Substitutions in a minibinder against a solute-binding protein

The target was the solute-binding protein family 3/N-terminal domain-containing protein from Vagococcus.

Target sequence: MMKKRLMKTVMVSFVVLTGAGLTACGSQKEESKTTKKETLVVGVDDTFVPMGFRDENDEIVGFDIDLAKEVGKELGMKTKIQPVDWSMKETELLTNKIDVIWNGYTVTPEREKKVAFTMPYLKNEQVIVVLKDSGIKTYADFKNKKVGAQEGSSGEAALLAEPEKLLSYTTSREPIGYPTFTEAFLDLKNKQVDGFIIDSVYAEYYISKSDDGNLYDILPSEFEEEDYAVGVNPKNKGLVEDINKASVSLKEKGKVQEISKKWFGDDRTLIETK

Starting binder sequence: SSDEEEDAKAFEALLDEAGAYVNKNRGKKSTAELVDKIREINEKYGFDDEKLFRKVVKSFWSPH

Here is the predicted structure of the unmutated complex.
Amino acid sequence: MMKKRLMKTVMVSFVVLTGAGLTACGSQKEESKTTKKETLVVGVDDTFVPMGFRDENDEIVGFDIDLAKEVGKELGMKTKIQPVDWSMKETELLTNKIDVIWNGYTVTPEREKKVAFTMPYLKNEQVIVVLKDSGIKTYADFKNKKVGAQEGSSGEAALLAEPEKLLSYTTSREPIGYPTFTEAFLDLKNKQVDGFIIDSVYAEYYISKSDDGNLYDILPSEFEEEDYAVGVNPKNKGLVEDINKASVSLKEKGKVQEISKKWFGDDRTLIETK
Amino acid sequence: SSDEEEDAKAFEALLDEAGAYVNKNRGKKSTAELVDKIREINEKYGFDDEKLFRKVVKSFWSPH
């Protein structure tokens, strides 16, 4: 009883600290001290499709790469895409070896202790992919059906953390594990599984680029969403404000929409003009 | 207010303990085992709210 009351207080503070609306809608902060640089050094993992990854020519490409380059241009800066050991990304940022972390970087309470975040620019959520012809329209339609997940994925964890939302309907009450999303898509297409959980950003990219993409539906997520934002050294609040302003300007110019359409087939960014 | 400070400290300790466990055991234990352990840790600190538990799990399975 007492802990539930105090947990509500902690939860409210936690949600407010991680809430994108107030942070994203933050008024002009006081003038910040920024040192103008010719080059924006963008820290990436280069393995996260479609945000920042290696193409067939071994070039680092993706939605975040395109957006970072346009933001840099808006700020009068060149961009340098710097691969980093992702386990060290916050250390690289805090020791000024990179200026920003920008590769599908999820806002979390733990990370908010270490870095300053820009306004969120993209939502990621765990979605369920099904065949259009399956008749599955809701999570309850998985009664006596099978749902898959990539082994070790955040989607697998979400299913297991909230089994009442989906797993409890299914025949085995457990997800069918896949080593890769490609195998999950193949089994879905061959009706060996009735749906699978996946990151929305990957699903939208894959479906938009696949010749078979028209076979699939994406069910609305019933799992908690996550926001992607740019991570910045907390000592460089001016850069946070500069990136936010550049992002809004690029949205006003239609550039954000063009990048989103290229990678996802539609405009799905969180960047808003007033 | 001192109860709120104690709960905030307990929540930070929970995140640190759960994070250390997950970082050490990812790839060695199943996701089900890791999620079960996080639930156990969450309850150890006196936080048995399912919404809080789900937010804690989310903190460690963000792909990036």

All structures and effects described here were computed, and none was confirmed by experiment.

1. The binder changes Asp7Asn and Trp61Phe were together predicted to help binding. In helix 1, residue 7 moved from target Leu6 to Met11. In helix 3, the smaller ring of Phe61 still lay against target Ser154 and Ala157, and its backbone now hydrogen-bonded to the Ser154 backbone. Binder Phe60 and Pro63 gained contacts with target Glu110 and Trp86, respectively. Neither change could be credited alone, and this candidate became the current lead.

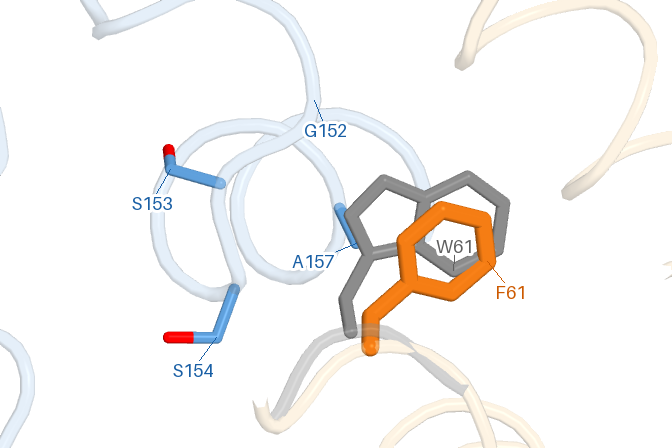
Trp61Phe beside target Ser154 and Ala157, with the old side chain gray, the new one orange and target residues blue. In every panel, a dashed line is a polar contact in that particular model; the text goes by what most predictions agree on, which may be fewer bonds.

2. A candidate with Ala8Met, Val35Tyr and Asp48Gln, built from the current lead, was predicted to be a far weaker binder. Val35 in helix 2 had nestled against target Ala157, Leu160 and Ala161, whereas binder Ala8 and Asp48 had only grazed the target. The new complex could not be modelled reliably. Tyrosine may have been too large for the valine's patch, but that change was not isolated, and all three were dropped.

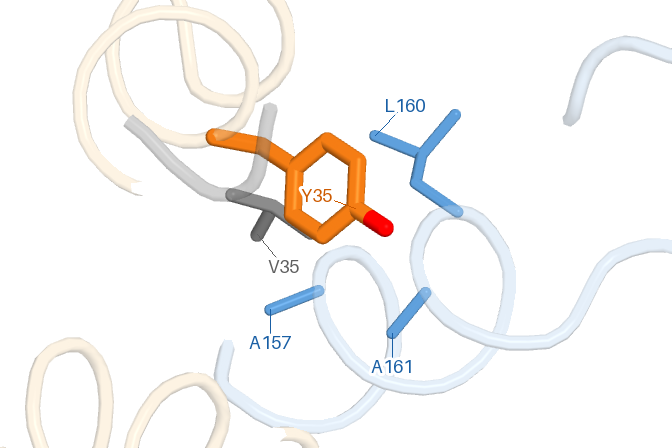
Val35Tyr with target Ala157, Leu160 and Ala161.

3. Under Lys58Ala, the modelled interface became neither stronger nor weaker. This helix 3 lysine had hydrogen-bonded to the backbone of target Glu224 and Glu225 and rested against Glu226, while alanine touched only Glu224. The lost bonds may have been worth little, or been offset by new contacts from binder Ser59 and Pro63 to target Thr108 and Phe48. The current lead was retained.

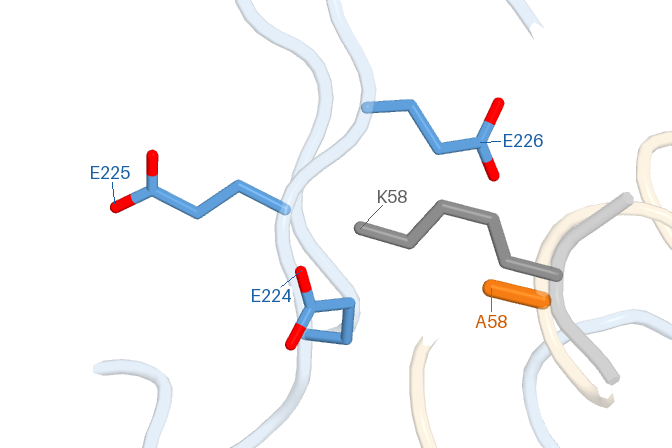
Lys58Ala with target Glu224, Glu225 and Glu226.

4. With Glu12Phe, the target was expected to be held more weakly. Both side chains lay against target Lys113 from helix 1, so the contacts alone did not explain the loss. An acidic residue plausibly suited the positively charged lysine better than an aromatic ring did. The change was not kept.

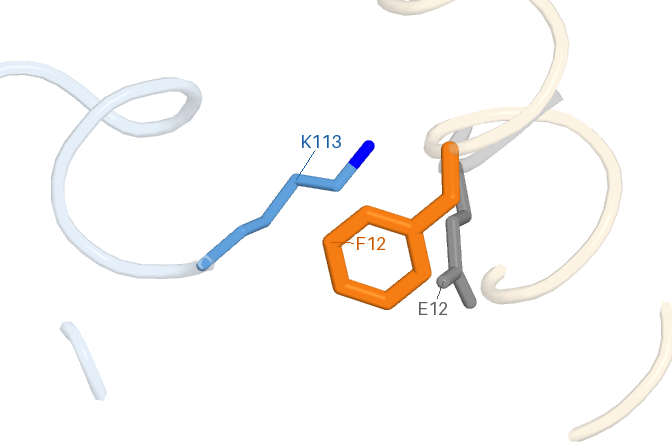
Glu12Phe with target Lys113.

5. The Phe11Leu change was computed to be neutral for binding. Phenylalanine in helix 1 had leaned on target Met11, whereas leucine found no consistent partner, suggesting that this hydrophobic contact contributed little. The current lead kept Phe11.

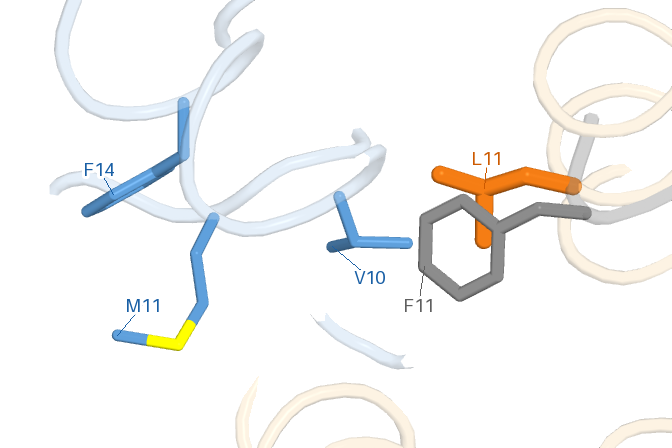
Phe11Leu with target Val10, Met11 and Phe14.

6. The candidate combining Ala8Ile and His64Tyr was a weaker predicted binder than the current lead. Ala8 had only brushed target Met11, but the C-terminal His64 had sat among target Asp45, Phe48, Trp86 and Gly104. Its side chain had hydrogen-bonded to target Asp45 and the Asn103 backbone, and its own backbone to target Thr106 and Arg111. No dependable placement emerged for the candidate, which was discarded. Tyrosine may have been unable to reproduce the imidazole's bonds in that space, although Ile8 could also have contributed.

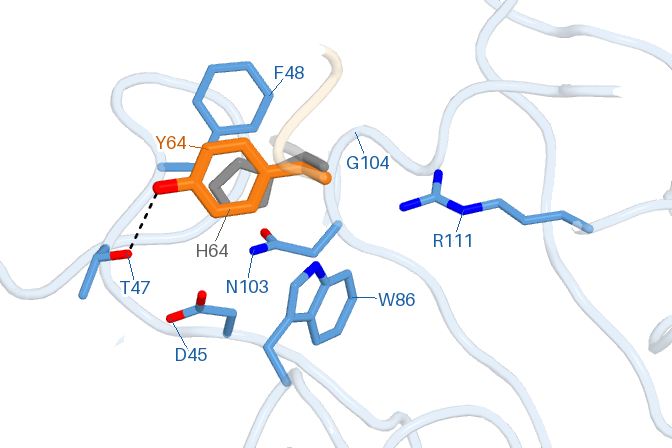
His64Tyr with target Asp45, Phe48, Trp86, Asn103, Gly104 and Arg111.

7. Under Asn7Asp and Ala8Glu, the predicted strength of the interface stayed about the same. The binder shifted, with residue 7 moving from target Met11 to Met7 and residue 8 exchanging a marginal contact with Met11 for one with target Val10. This part of helix 1 appeared loosely enough placed to tolerate added negative charge. The candidate was not adopted.

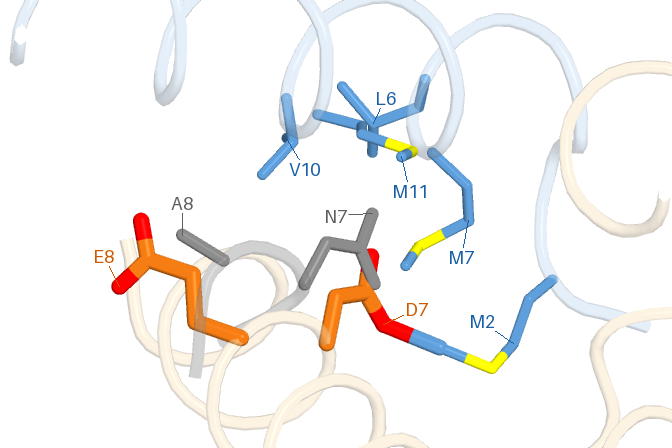
Asn7Asp and Ala8Glu with target Met7, Val10 and Met11.

8. With Asp16Asn and Ser62His, the target was predicted to be held about equally tightly. In helix 1, neutralizing residue 16 turned its salt bridge with target Lys113 into a hydrogen bond. In the binder's C-terminal loop, His62 stayed against target Thr106 but lacked the hydrogen bonds that Ser62 had made to target Arg111 and Glu226. New contacts from binder Ala10, Tyr45 and Gly46 to target Arg5 may have balanced these and other losses. Neither change was carried forward.

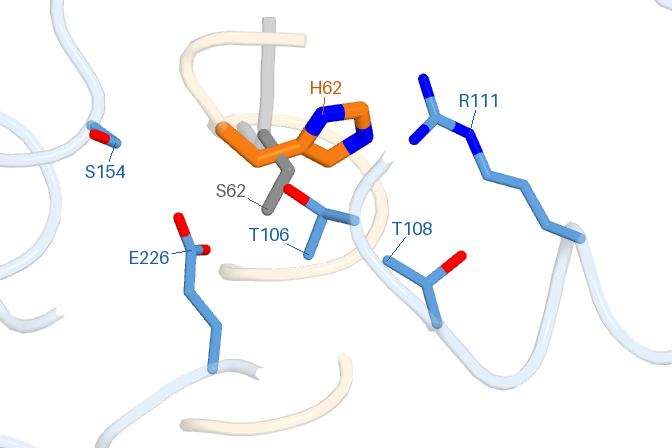
Ser62His with target Thr106, Arg111 and Glu226.

9. The Lys58Arg change was modelled as neutral for binding. Arginine stayed against target Glu226 and replaced the lysine's hydrogen bonds with a salt bridge to target Glu224. The binder shifted, however, and its Arg54 lost a bridge to that same glutamate, so one ion pair may simply have replaced another. Lys58 was retained.

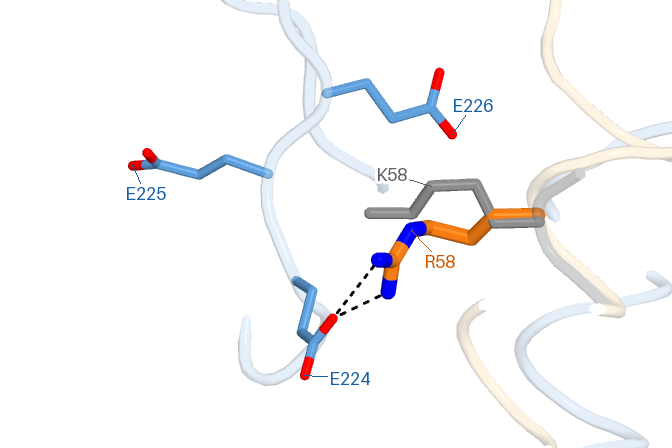
Lys58Arg with target Glu224, Glu225 and Glu226.

10. Built from the current lead, the Lys55Phe candidate was computed to be the weaker binder. Lys55 in helix 3 had made only glancing contact with target Glu224, and the candidate's binding geometry was too uncertain to explain the result. A flexible, positive side chain may have suited this acidic neighborhood better than a rigid, nonpolar ring. The change was dropped.

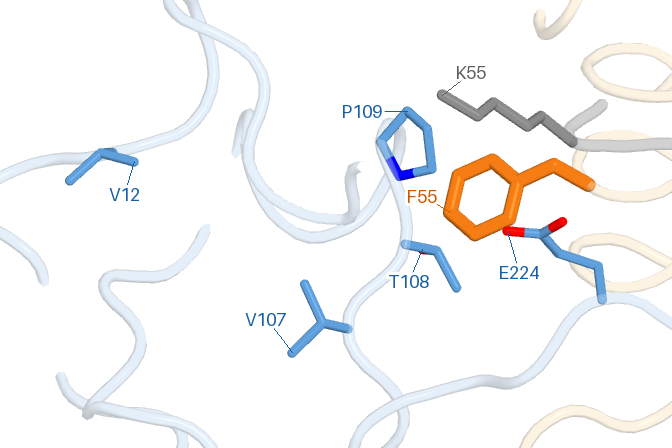
Lys55Phe with target Val107, Thr108, Pro109 and Glu224.

11. Under Ala32Val, Arg39His and Glu50Met, the predicted interface became far weaker. In helix 2, Ala32 had rested on target Leu160 and Arg39 had hydrogen-bonded to the backbone of target Ala161, while the binder's loop residue Glu50 had lacked a stable partner. The candidate could not be positioned with confidence and was set aside. Crowding by the branched valine and the shorter reach of histidine were both possible causes, but could not be separated.

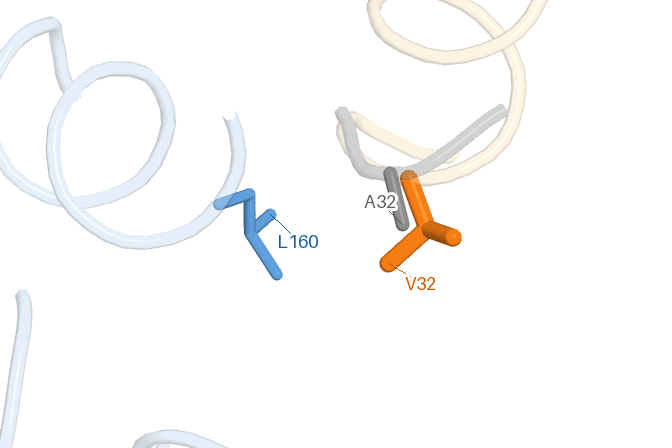
Ala32Val with target Leu160.

12. With Phe47His and Phe61Gly, the target was expected to be held far more weakly. The binder's loop residue Phe47 had contacted target Met7 and Met11, and Phe61 had covered target Ser154 and Ala157. No trustworthy complex was obtained. Both changes reduced hydrophobic surface, and glycine may also have loosened the end of helix 3, so either could have been responsible. The current lead kept both phenylalanines.

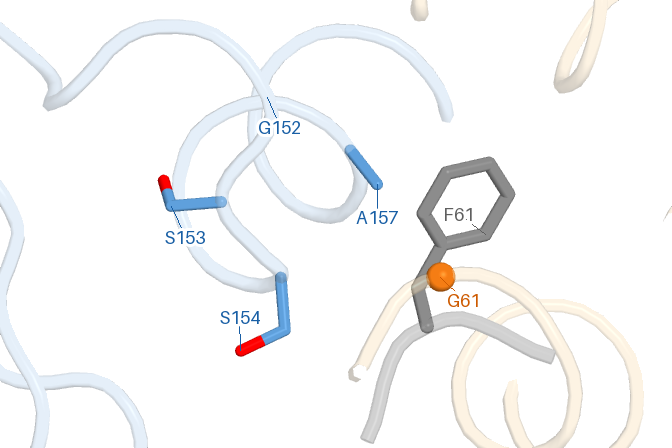
Phe61Gly with target Gly152, Ser153, Ser154 and Ala157.

13. The Glu12Asp and Pro63Asn changes were jointly predicted to help binding. The shorter Asp12 kept its charge but scarcely reached target Lys113. In the C-terminal loop, residue 63 gave up a backbone hydrogen bond to target Trp86. Asparagine instead met target Phe48 and hydrogen-bonded to target Asp199 and to both the side chain and backbone of Ser154. These amide bonds to the target, unavailable to proline, offered a plausible but unisolated explanation. This candidate became the current lead.

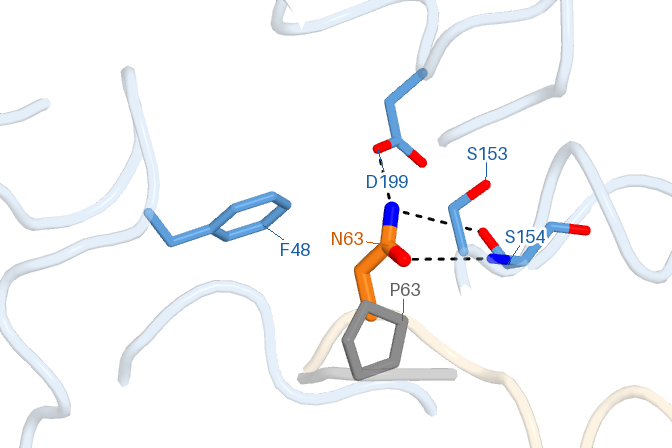
Pro63Asn with target Phe48, Ser154 and Asp199.

14. The Arg54Pro candidate was modelled as a stronger binder than the current lead. Arginine in helix 3 had formed salt bridges with target Glu162 and Glu224. Proline lost these but remained against Glu162, and binder Arg39 gained a hydrogen bond to the backbone of target Leu160. The contacts did not readily account for the gain, although a rigid residue early in the helix may have favored the bound shape. The change was carried forward.

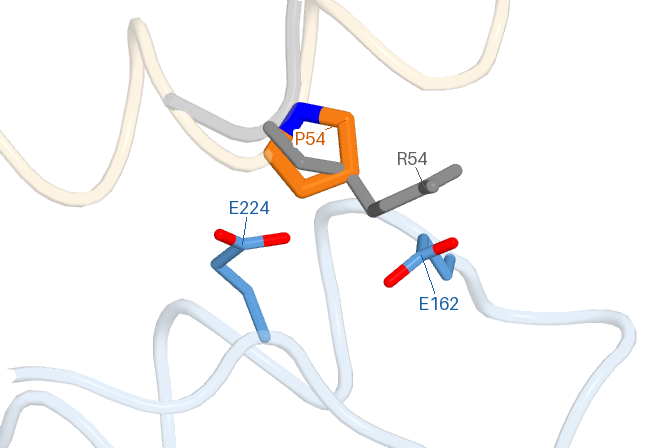
Arg54Pro with target Glu162 and Glu224.

15. Under Asn7Asp, Asn42Tyr and Ser62Ala, the computed interface became stronger. Residue 7 traded faint contacts with target Thr9 and Val10 for one with Arg5, and residue 42 in helix 2 had no persistent partner before or after. Ala62 lay against target Thr106, as serine had. The backbones of binder Phe61 and Asn63 gained hydrogen bonds to target Ser154, and binder Leu52 met target Met7, while Arg39 lost its bond to target Leu160. Alanine may have helped the loop settle, but its share was not isolated. All three changes were kept.

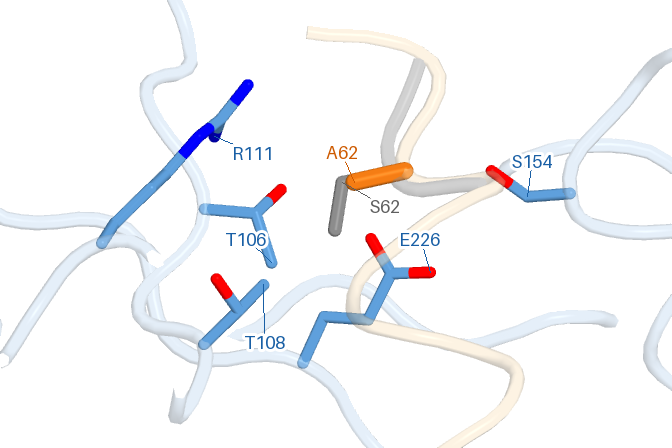
Ser62Ala with target Thr106, Arg111 and Ser154.

Candidate 15 was the best overall and was predicted to bind far better than the starting design. It carried Glu12Asp, Asn42Tyr, Arg54Pro, Trp61Phe, Ser62Ala and Pro63Asn, with position 7 restored to aspartate.

Final binder sequence: SSDEEEDAKAFDALLDEAGAYVNKNRGKKSTAELVDKIREIYEKYGFDDEKLFPKVVKSFFANH

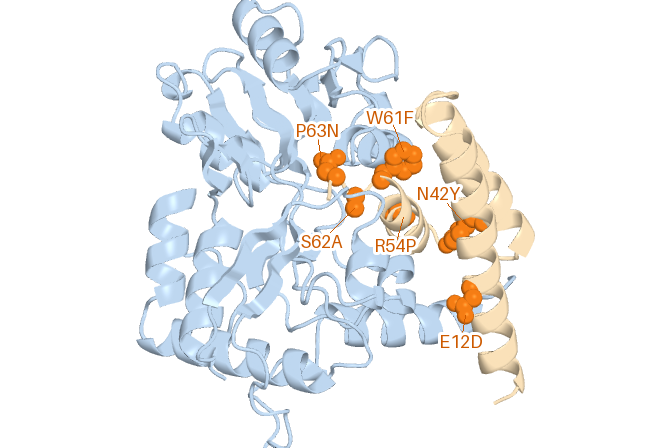
The final complex, with the target pale blue, the binder pale orange and side chains differing from the start as orange spheres.

The predictions favored an interface carried by two parts of the binder. The first was a compact hydrophobic face, in which Thr31, Ala32, Val35, Phe53, Val57 and Phe61 covered the target helix bearing Ala157, Leu160 and Ala161. The second was a hydrogen-bonding tail, with an amide at 63 for target Ser154 and Asp199, and histidine at 64 for the pocket of target Asp45, Phe48 and Trp86. Proline was preferred to arginine at binder position 54, and alanine at 62 was part of a favored combination. Positions 11 and 58 tolerated the replacements tried, and salt bridges were no dependable source of predicted affinity. The predictions argued against phenylalanine at 12 or 55, beside charged target residues. On the less certain evidence of combined changes, they also argued against enlarging 32, 35 or 64, shortening Arg39, or removing the phenylalanines at 47 and 61.